Researcher: The target is a PemK/MazF family toxin from a Chloroflexota type II toxin-antitoxin system, and the binder is a nanobody, numbered sequentially rather than by an antibody scheme.

Target: MIGERNMAFQRGDVVLLPFPFSDLTTTKTRPAVVVSSDLYHDNRPDLLVAYVSSQLSQLREPTDHLLADWQAAGLLRPSFVRAKIATIEPTLVVHAVGTLSATDLEMVDQKLRSALGLTSPPLIDLIREMDFTEQSPAVVQTVAEQAVKAVTLFAQDDEMSVDLAHLRQLL

Starting design: QLQLVESGGGLVQAGGSLRLSCTASGSTIVMGWFRQGPGKEREFVAVIEVRSGVTYYVDSVKGRFTISRDNAKNTLYLQMNSLKSEDTAVYYCAAQTPRDYDTEYWGKGTRVTVSS

A model of the two together, with the target as the first chain:
């Protein structure tokens, strides 16, 4: 099993876990999404998973993601990924039944970052805290131009909260 | 607790037909079919919501397979027509119950072999 790490499971795979874990028949399962990275798999023998639920009344939109394509995920019903993370030995996986679409995985990533508090402060707040009083105009302009360039490169990535209109006012 | 028993698998020639059955021992809210071909991962085939009768199919079987249910017998069916060699797999019945929407119950599977 350990020698099969990269061919077994990857981020976005939907896997079935036995329920309870002691049930040797594997006739009862619960679905989960692999969220551990290749870096994690290269350095640890286990998987990190986020659980899936079809109890839609329990969905909390700030930290949960309703799957747009639950059929490709191999699920029985419309379902959401919740921020319930567990460490799972790969041998516990009964089957892989599907894979999240790229769009669904991207949204899961966003929701997990929010649930774990893994957001950067807005770049503009950092710039506001800098003291430009004794800086030359060229230095201020260079800092502002690099900040706009960096923000533009990351605008497609929700890891960074950005106010582009405010930042451009500094130019 | 909930038990699912599949039947109806067998050997059939390409272009032929086969009907699978799955009997559930208790109440269900959704039932479906999955399949696992040789050297492949288990994949979704079709599902039916028990109360509404709404069905969903994987694209590769649309127009060829029909999922249905006999509510009186608590039995799920999969009518498979125009069978192809790529339909060769173990077919598994799956279900969820009204009491626990997160737990999926599985049968032991029934083998379908499509010869050319």
């Amino acid at each position: 099993m350990i020698g099969e790490r990269n061919m077994a499971f990857q981020r976005g795979d939907v896997v079935l876990l036995p329920f309870p874990f002691s049930d040797l028949t594997t006739t009862k399962t619960r679905p989960a999404v692999v969220v551990s990275s290749d870096l994690y798999h290269d350095n640890r023998p286990d998987l990190l998973v986020a659980y899936v639920s079809s109890q839609l009344s329990q969905l909390r939109e700030p930290t949960d993601h309703l799957l747009a394509d639950w059929q490709a995920a191999g699920l029985l019903r419309p379902s959401f990924v919740r921020a319930k993370i567990a460490t799972i030995e790969p041998t516990l996986v009964v089957h892989a039944v599907g894979t999240l679409s790229a769009t669904d995985l991207e949204m899961v990533d966003q929701k997990l970052r929010s649930a774990l508090g893994l957001t950067s402060p807005p770049l503009i707040d950092l710039i506001r805290e800098m003291d430009f009083t004794e800086q030359s105009p060229a230095v201020v302009q260079t800092v502002a131009e690099q900040a706009v360039k960096a923000v533009t490169l990351f605008a497609q990535d929700d890891e960074m909260s950005v106010d582009l209109a405010h930042l451009r006012q500094l130019l | 607790q909930l038990q699912l028993v599949e039947s109806g698998g067998g050997l059939v020639q390409a272009g032929g037909s086969l009907r699978l059955s799955c009997t559930a021992s208790g109440s269900t809210i959704v039932m479906g079919w999955f399949r696992q071909g040789p050297g492949k991962e288990r994949e979704f085939v079709a599902v039916i919501e028990v109360r509404s009768g709404v069905t969903y199919y994987v694209d590769s079987v649309k127009g060829r397979f029909t999922i249905s249910r006999d509510n009186a017998k608590n039995t799920l069916y999969l009518q498979m027509n125009s069978l192809k060699s790529e339909d060769t797999a173990v077919y598994y019945c799956a279900a969820q119950t009204p009491r626990d929407y997160d737990t999926e119950y599985w049968g032991k599977g029934t083998r379908v072999t499509v010869s050319s």

How does the nanobody sit?

Modeller: Binder residues 100 to 106 run along target Thr27 to Pro31 and reach Ser53 to Gln55. Several binder side chains surround target Leu76 and Arg77. All structures and binding effects here are computed estimates that only experiments could confirm.

Researcher: Claim: p.Thr103Trp and the starting design bind about equally. True or false?

Modeller: False; predicted binding is far worse. Binder Thr103 rests against target Lys28 and hydrogen-bonds to Arg30. Tryptophan replaces its hydroxyl with a bulky ring that may crowd the site, though no reliable pose emerges. The start remains the incumbent, the best design so far.

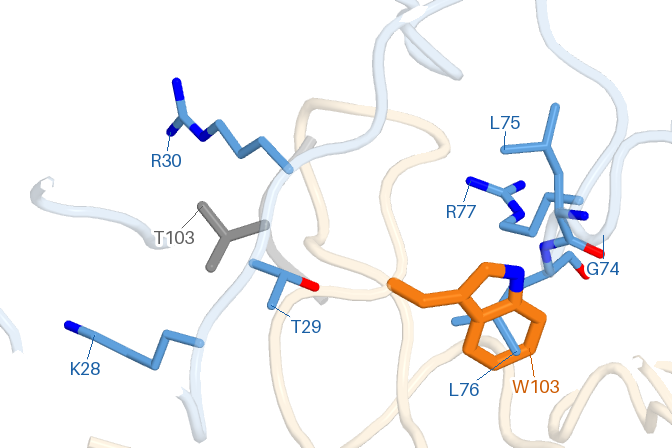
The p.Thr103Trp variant on the earlier pose near target Lys28 and Arg30, with the old side chain gray, the new orange and target residues blue. The close-ups each come from a single predicted structure, whose polar contacts are dashed; the discussion ignores those that don't recur across predictions.

Researcher: Good or bad for binding: p.Ala94Tyr + p.Glu104Leu?

Modeller: Very bad, by prediction. Both original residues touch target Leu76, and binder Glu104 also pairs backbones with target Thr29. Tyrosine may not fit where alanine does, but the variant's placement is uncertain and either substitution could be responsible.

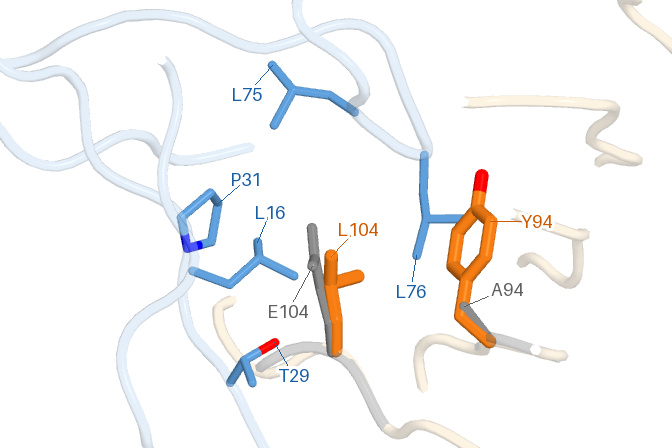
The p.Ala94Tyr + p.Glu104Leu variant on the earlier pose, near target Thr29, Pro31 and Leu76.

Researcher: True or false: p.Val30Gln would outperform the incumbent.

Modeller: False, it is expected to underperform badly. Binder Val30 lies against target Arg77. A longer, polar side chain may suit that contact poorly, although there is no dependable pose to check.

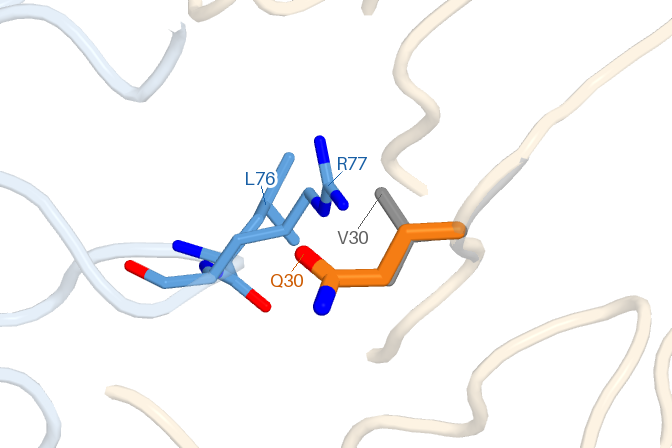
The p.Val30Gln variant on the earlier pose, beside target Leu76 and Arg77.

Researcher: Does p.Val30Leu + p.Glu104Asp make the binder stick better?

Modeller: No, it makes modelled binding much worse and leaves the pose unsettled. Both keep their chemistry but change length, one beside target Arg77, the other beside Pro31 and Leu76. Shape probably matters at one site or both.

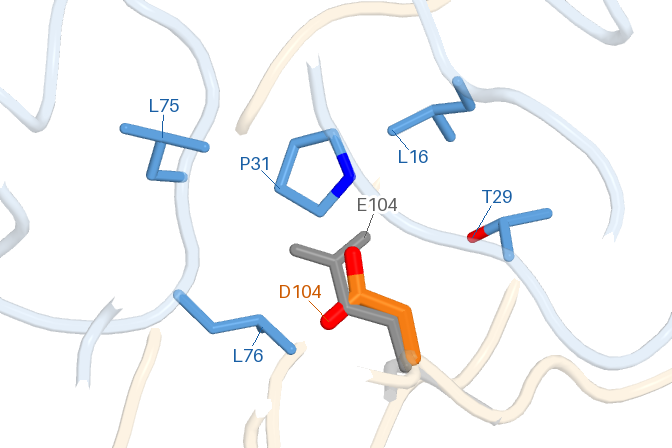
The p.Glu104Asp substitution on the earlier pose, near target Pro31 and Leu76.

Researcher: Give me a call on p.Asp100Tyr + p.Asp102Leu: keep, cut, or indifferent?

Modeller: Cut; predicted binding falls sharply. Binder Asp100 forms a salt bridge with target Arg30, while binder Asp102 hydrogen-bonds to target Ser53 and Ser54. Removing both carboxylates probably dismantles that network, though the variant cannot be reliably placed.

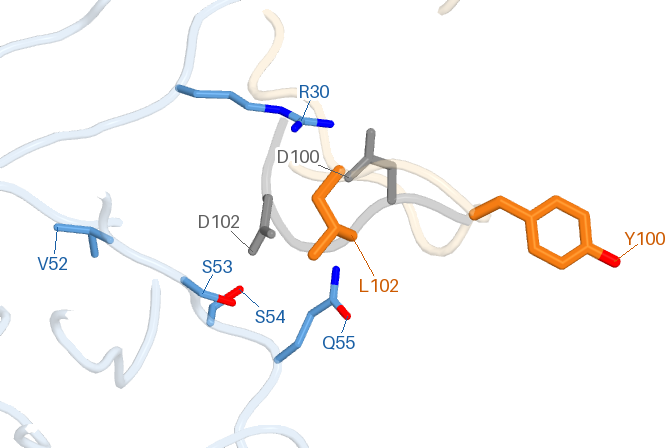
The p.Asp100Tyr + p.Asp102Leu variant on the earlier pose, near target Arg30, Ser53 and Ser54.

Researcher: Is p.Glu104Phe going to bind worse?

Modeller: Yes, far worse in the prediction, with no trustworthy pose. A ring might seem suited to the nonpolar target Pro31 and Leu76, so the old contacts do not explain this.

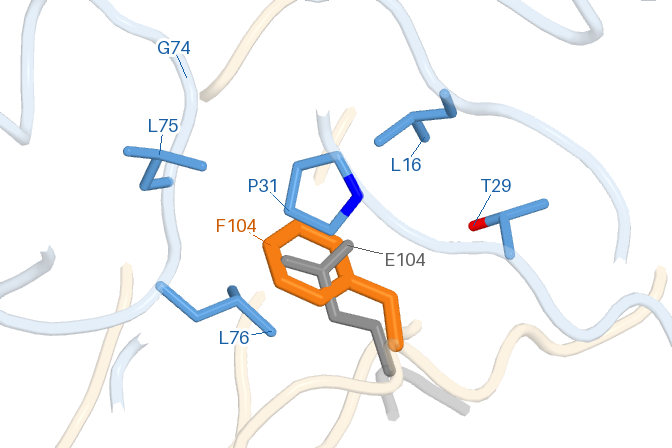
The p.Glu104Phe substitution near target Leu16, Pro31 and Leu76.

Researcher: Claim: p.Tyr56Asp and the incumbent bind about equally. True or false?

Modeller: False; computed binding is much weaker. Binder Tyr56 leans on target Trp70 and Gln71, a surface that a short, charged aspartate probably cannot cover. Its own contacts are unresolved.

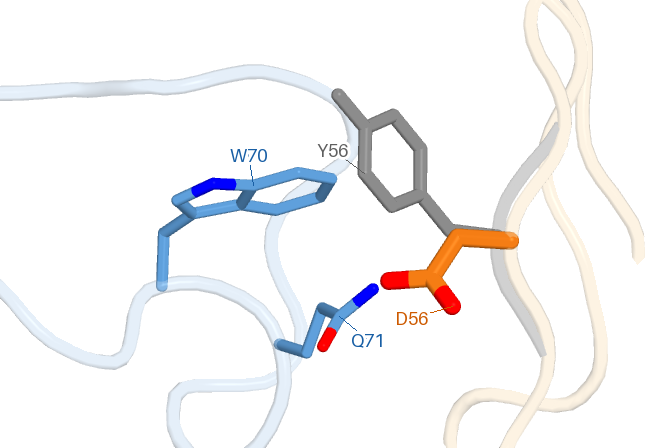
The p.Tyr56Asp variant on the earlier pose, beside target Trp70 and Gln71.

Researcher: Good or bad for binding: p.Tyr101Lys?

Modeller: Good; predicted binding improves, making this the incumbent. Like the tyrosine, binder Lys101 touches target Gln55 and bonds to Ser54, but it adds a backbone-to-backbone hydrogen bond with that serine. Binder Gln96 also bonds to target Ser54, giving up Leu76. These gains may outweigh repulsion from the nearby target Arg77.

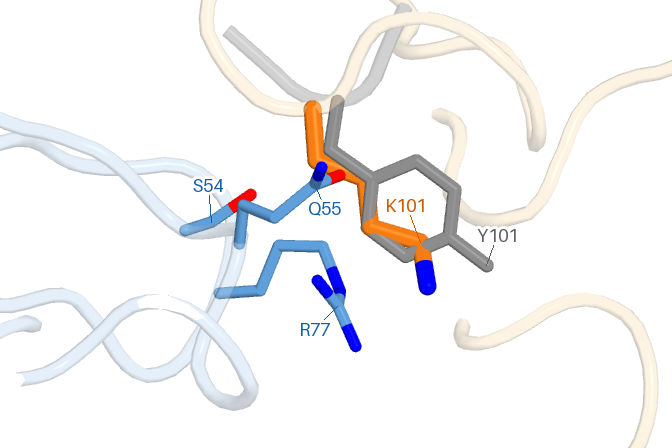
The p.Tyr101Lys substitution near target Ser54, Gln55 and Arg77.

Researcher: True or false: adding p.Tyr56Gln would outperform this new incumbent.

Modeller: False, it is predicted to underperform. Glutamine hydrogen-bonds to target Gln71 but loses Trp70, and binder Val47 parts from target Leu76. The new bond apparently does not repay the lost packing.

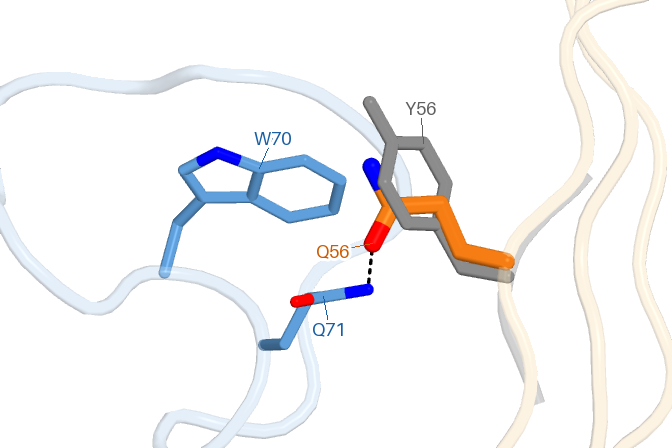
The p.Tyr56Gln substitution beside target Trp70 and Gln71.

Researcher: Does p.Glu49Val make the binder stick better?

Modeller: No, expected binding is far worse, and no clear pose forms. Binder Glu49 only grazes target Arg77 and Pro78, so direct contact explains little. Its negative charge may help by complementing the arginine.

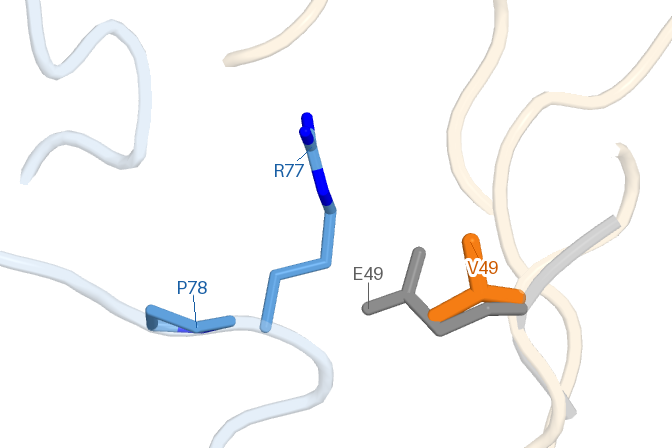
The p.Glu49Val substitution near target Arg77 and Pro78.

Researcher: Your call on p.Ile29Val + p.Asp102Pro: keep, cut, or indifferent?

Modeller: Cut; modelled binding drops steeply. Valine shortens a side chain touching target Arg77. Proline constrains the backbone and removes an aspartate that meets target Arg30 and bonds to Ser53. The pose is uncertain, and the two effects cannot be separated.

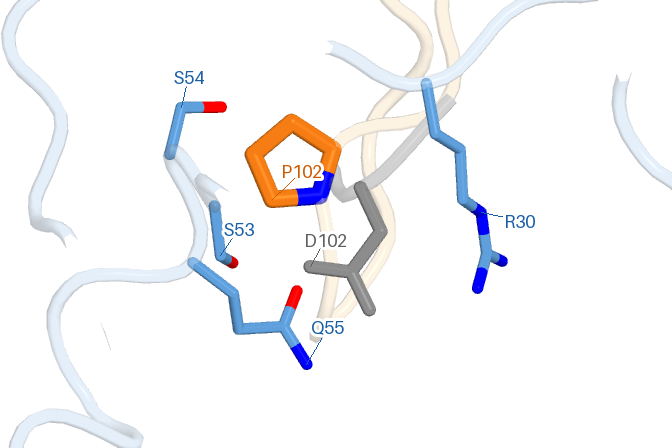
The p.Asp102Pro substitution on the earlier pose, near target Arg30 and Ser53.

Researcher: Is p.Tyr56Met + p.Thr103Ile going to bind worse?

Modeller: Yes, much worse by prediction. Methionine keeps the contacts with target Trp70 and Gln71. Isoleucine reaches target Phe19 but loses threonine's bond to Arg30, and binder Asp100 and Asp102 also release that arginine. This disruption is a plausible cause, though neither substitution is isolated.

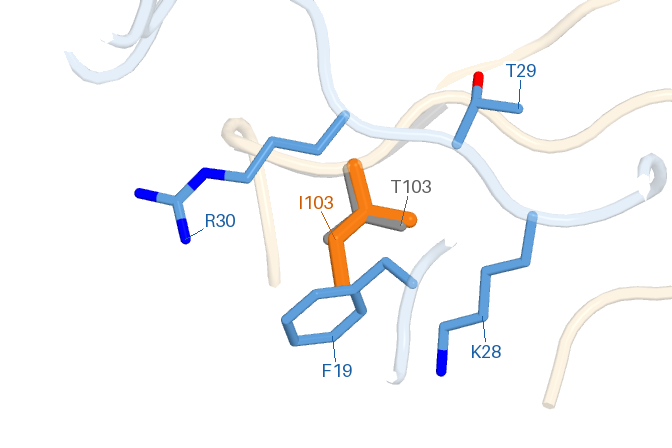
The p.Thr103Ile substitution near target Phe19, Lys28 and Arg30.

Researcher: Claim: p.Asp102Glu + p.Glu104Tyr and the incumbent bind about equally. True or false?

Modeller: False; it is predicted to bind better and becomes the incumbent, retaining Lys101. The longer binder Glu102 trades a hydrogen bond to target Ser53 for salt bridges with Arg30 and Arg82. Binder Tyr104 keeps the glutamate's contacts, adds target Leu16 and hydrogen-bonds to the Leu76 backbone. Its hydroxyl may distinguish it from phenylalanine, but the surrounding sequence differs too, so credit belongs to the pair.

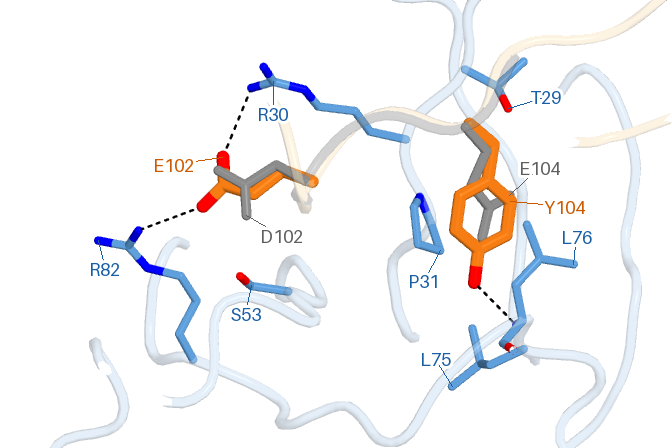
The p.Asp102Glu + p.Glu104Tyr substitutions near target Arg30, Leu76 and Arg82.

Researcher: Good or bad on that background: p.Tyr56Leu + p.Thr103Trp?

Modeller: Bad, with a large predicted loss. Leucine touches target Trp70 as well as Gln71, and tryptophan spreads across Phe19 and Lys28 to Arg30. But threonine's hydrogen bond is gone, and binder Asp100 switches from target Arg30 to Lys28. Extra packing seems a poor exchange.

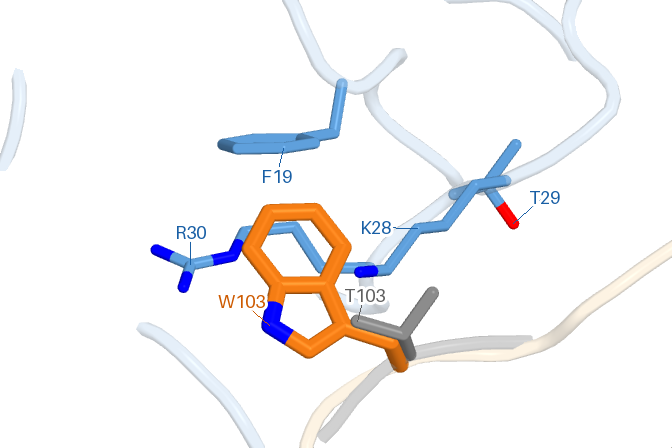
The p.Thr103Trp substitution near target Phe19, Lys28 and Arg30.

Researcher: True or false: p.Thr103Val + p.Tyr104Leu would outperform the incumbent.

Modeller: False, it is expected to fall far short. Valine matches threonine's shape but lacks the hydroxyl for target Arg30, which also loses binder Asp100. Leucine gives up target Leu16 and the bond to Leu76. Either set of losses could matter.

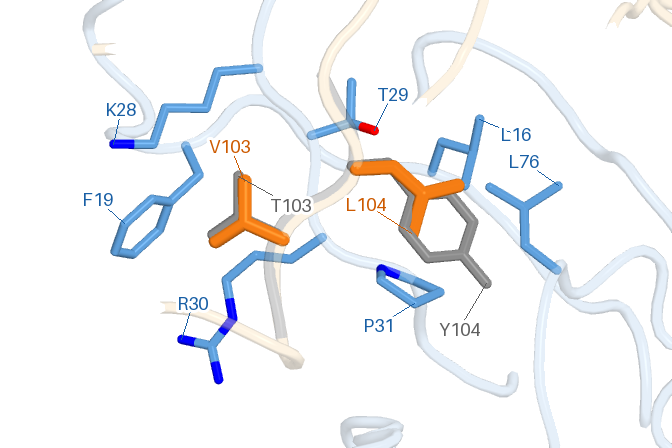
The p.Thr103Val + p.Tyr104Leu substitutions near target Leu16, Arg30 and Leu76.

Researcher: Does p.Lys101Asp + p.Thr103Gln make the binder stick better?

Modeller: No, computed binding is much worse. Aspartate gains a hydrogen bond to target Gln55 but loses the backbone pairing with Ser54. Glutamine touches target Arg30 without bonding, while binder Asp100 loses its bridge there. Removing the like charge near target Arg77 apparently cannot compensate.

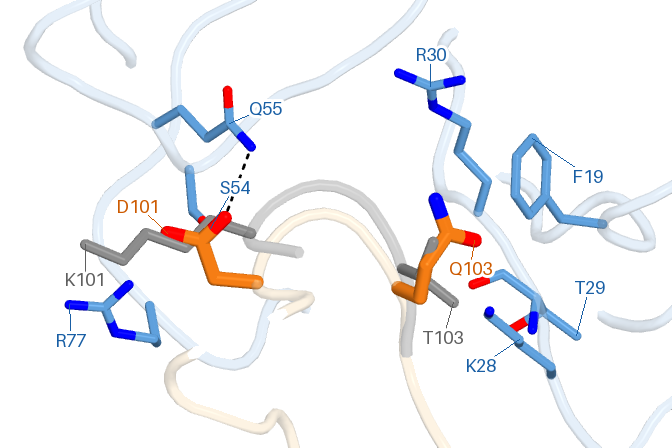
The p.Lys101Asp + p.Thr103Gln substitutions near target Arg30, Ser54 and Gln55.

Researcher: Give me a call on p.Tyr56Gly + p.Thr103Glu: keep, cut, or indifferent?

Modeller: Cut; predicted binding worsens greatly. Glycine hardly reaches target Gln71. Glutamate forms a salt bridge with target Arg30, but binder Asp100 moves to target Lys28, so the new bridge may merely displace an old one. Both substitutions could contribute.

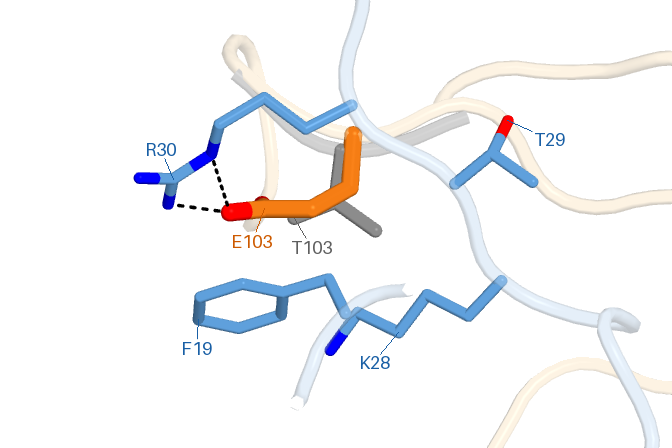
The p.Thr103Glu substitution near target Phe19, Lys28 and Arg30.

Researcher: Which design ranks highest overall?

Modeller: The one carrying p.Tyr101Lys + p.Asp102Glu + p.Glu104Tyr. It is predicted to bind far better than the start, with a confidently modelled interface.

Its sequence: QLQLVESGGGLVQAGGSLRLSCTASGSTIVMGWFRQGPGKEREFVAVIEVRSGVTYYVDSVKGRFTISRDNAKNTLYLQMNSLKSEDTAVYYCAAQTPRDKETYYWGKGTRVTVSS

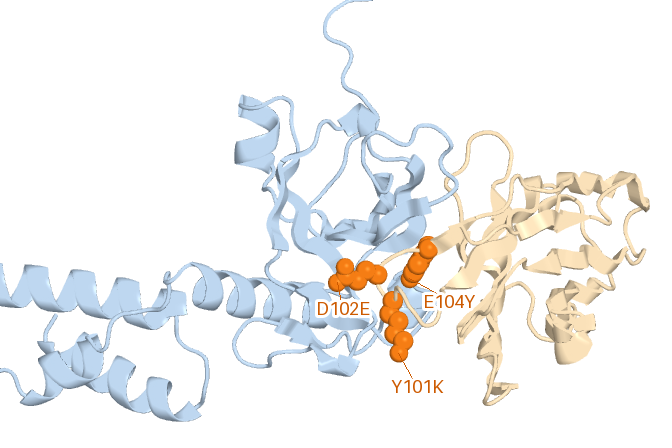
The whole complex, target pale blue and binder pale orange, with the side chains that differ from the start as orange spheres.

Researcher: What does this target want from a binder?

Modeller: The predictions favor a polar network around target Arg30: aspartate at binder position 100, glutamate at 102, which also reaches target Arg82, and threonine at 103. Alongside these, they favor binder Lys101, whose backbone pairs with target Ser54, and binder Tyr104 against target Leu16, Pro31 and Leu76. Binder Trp106 bonds to target Thr27 and Thr29, though no variant tests it. Elsewhere, they favor compact binder Val30 and acidic Glu49 beside target Arg77, where the glutamate now forms a salt bridge, and aromatic binder Tyr56 against target Gln71.

They disfavor removing the acids at binder position 49 or at 100 and 102 together, putting glutamine at 30, and using smaller polar residues at 56. Every design replacing binder Thr103 is predicted to bind far worse, although most carry a second substitution, so its hydrogen bond looks worth more than added bulk.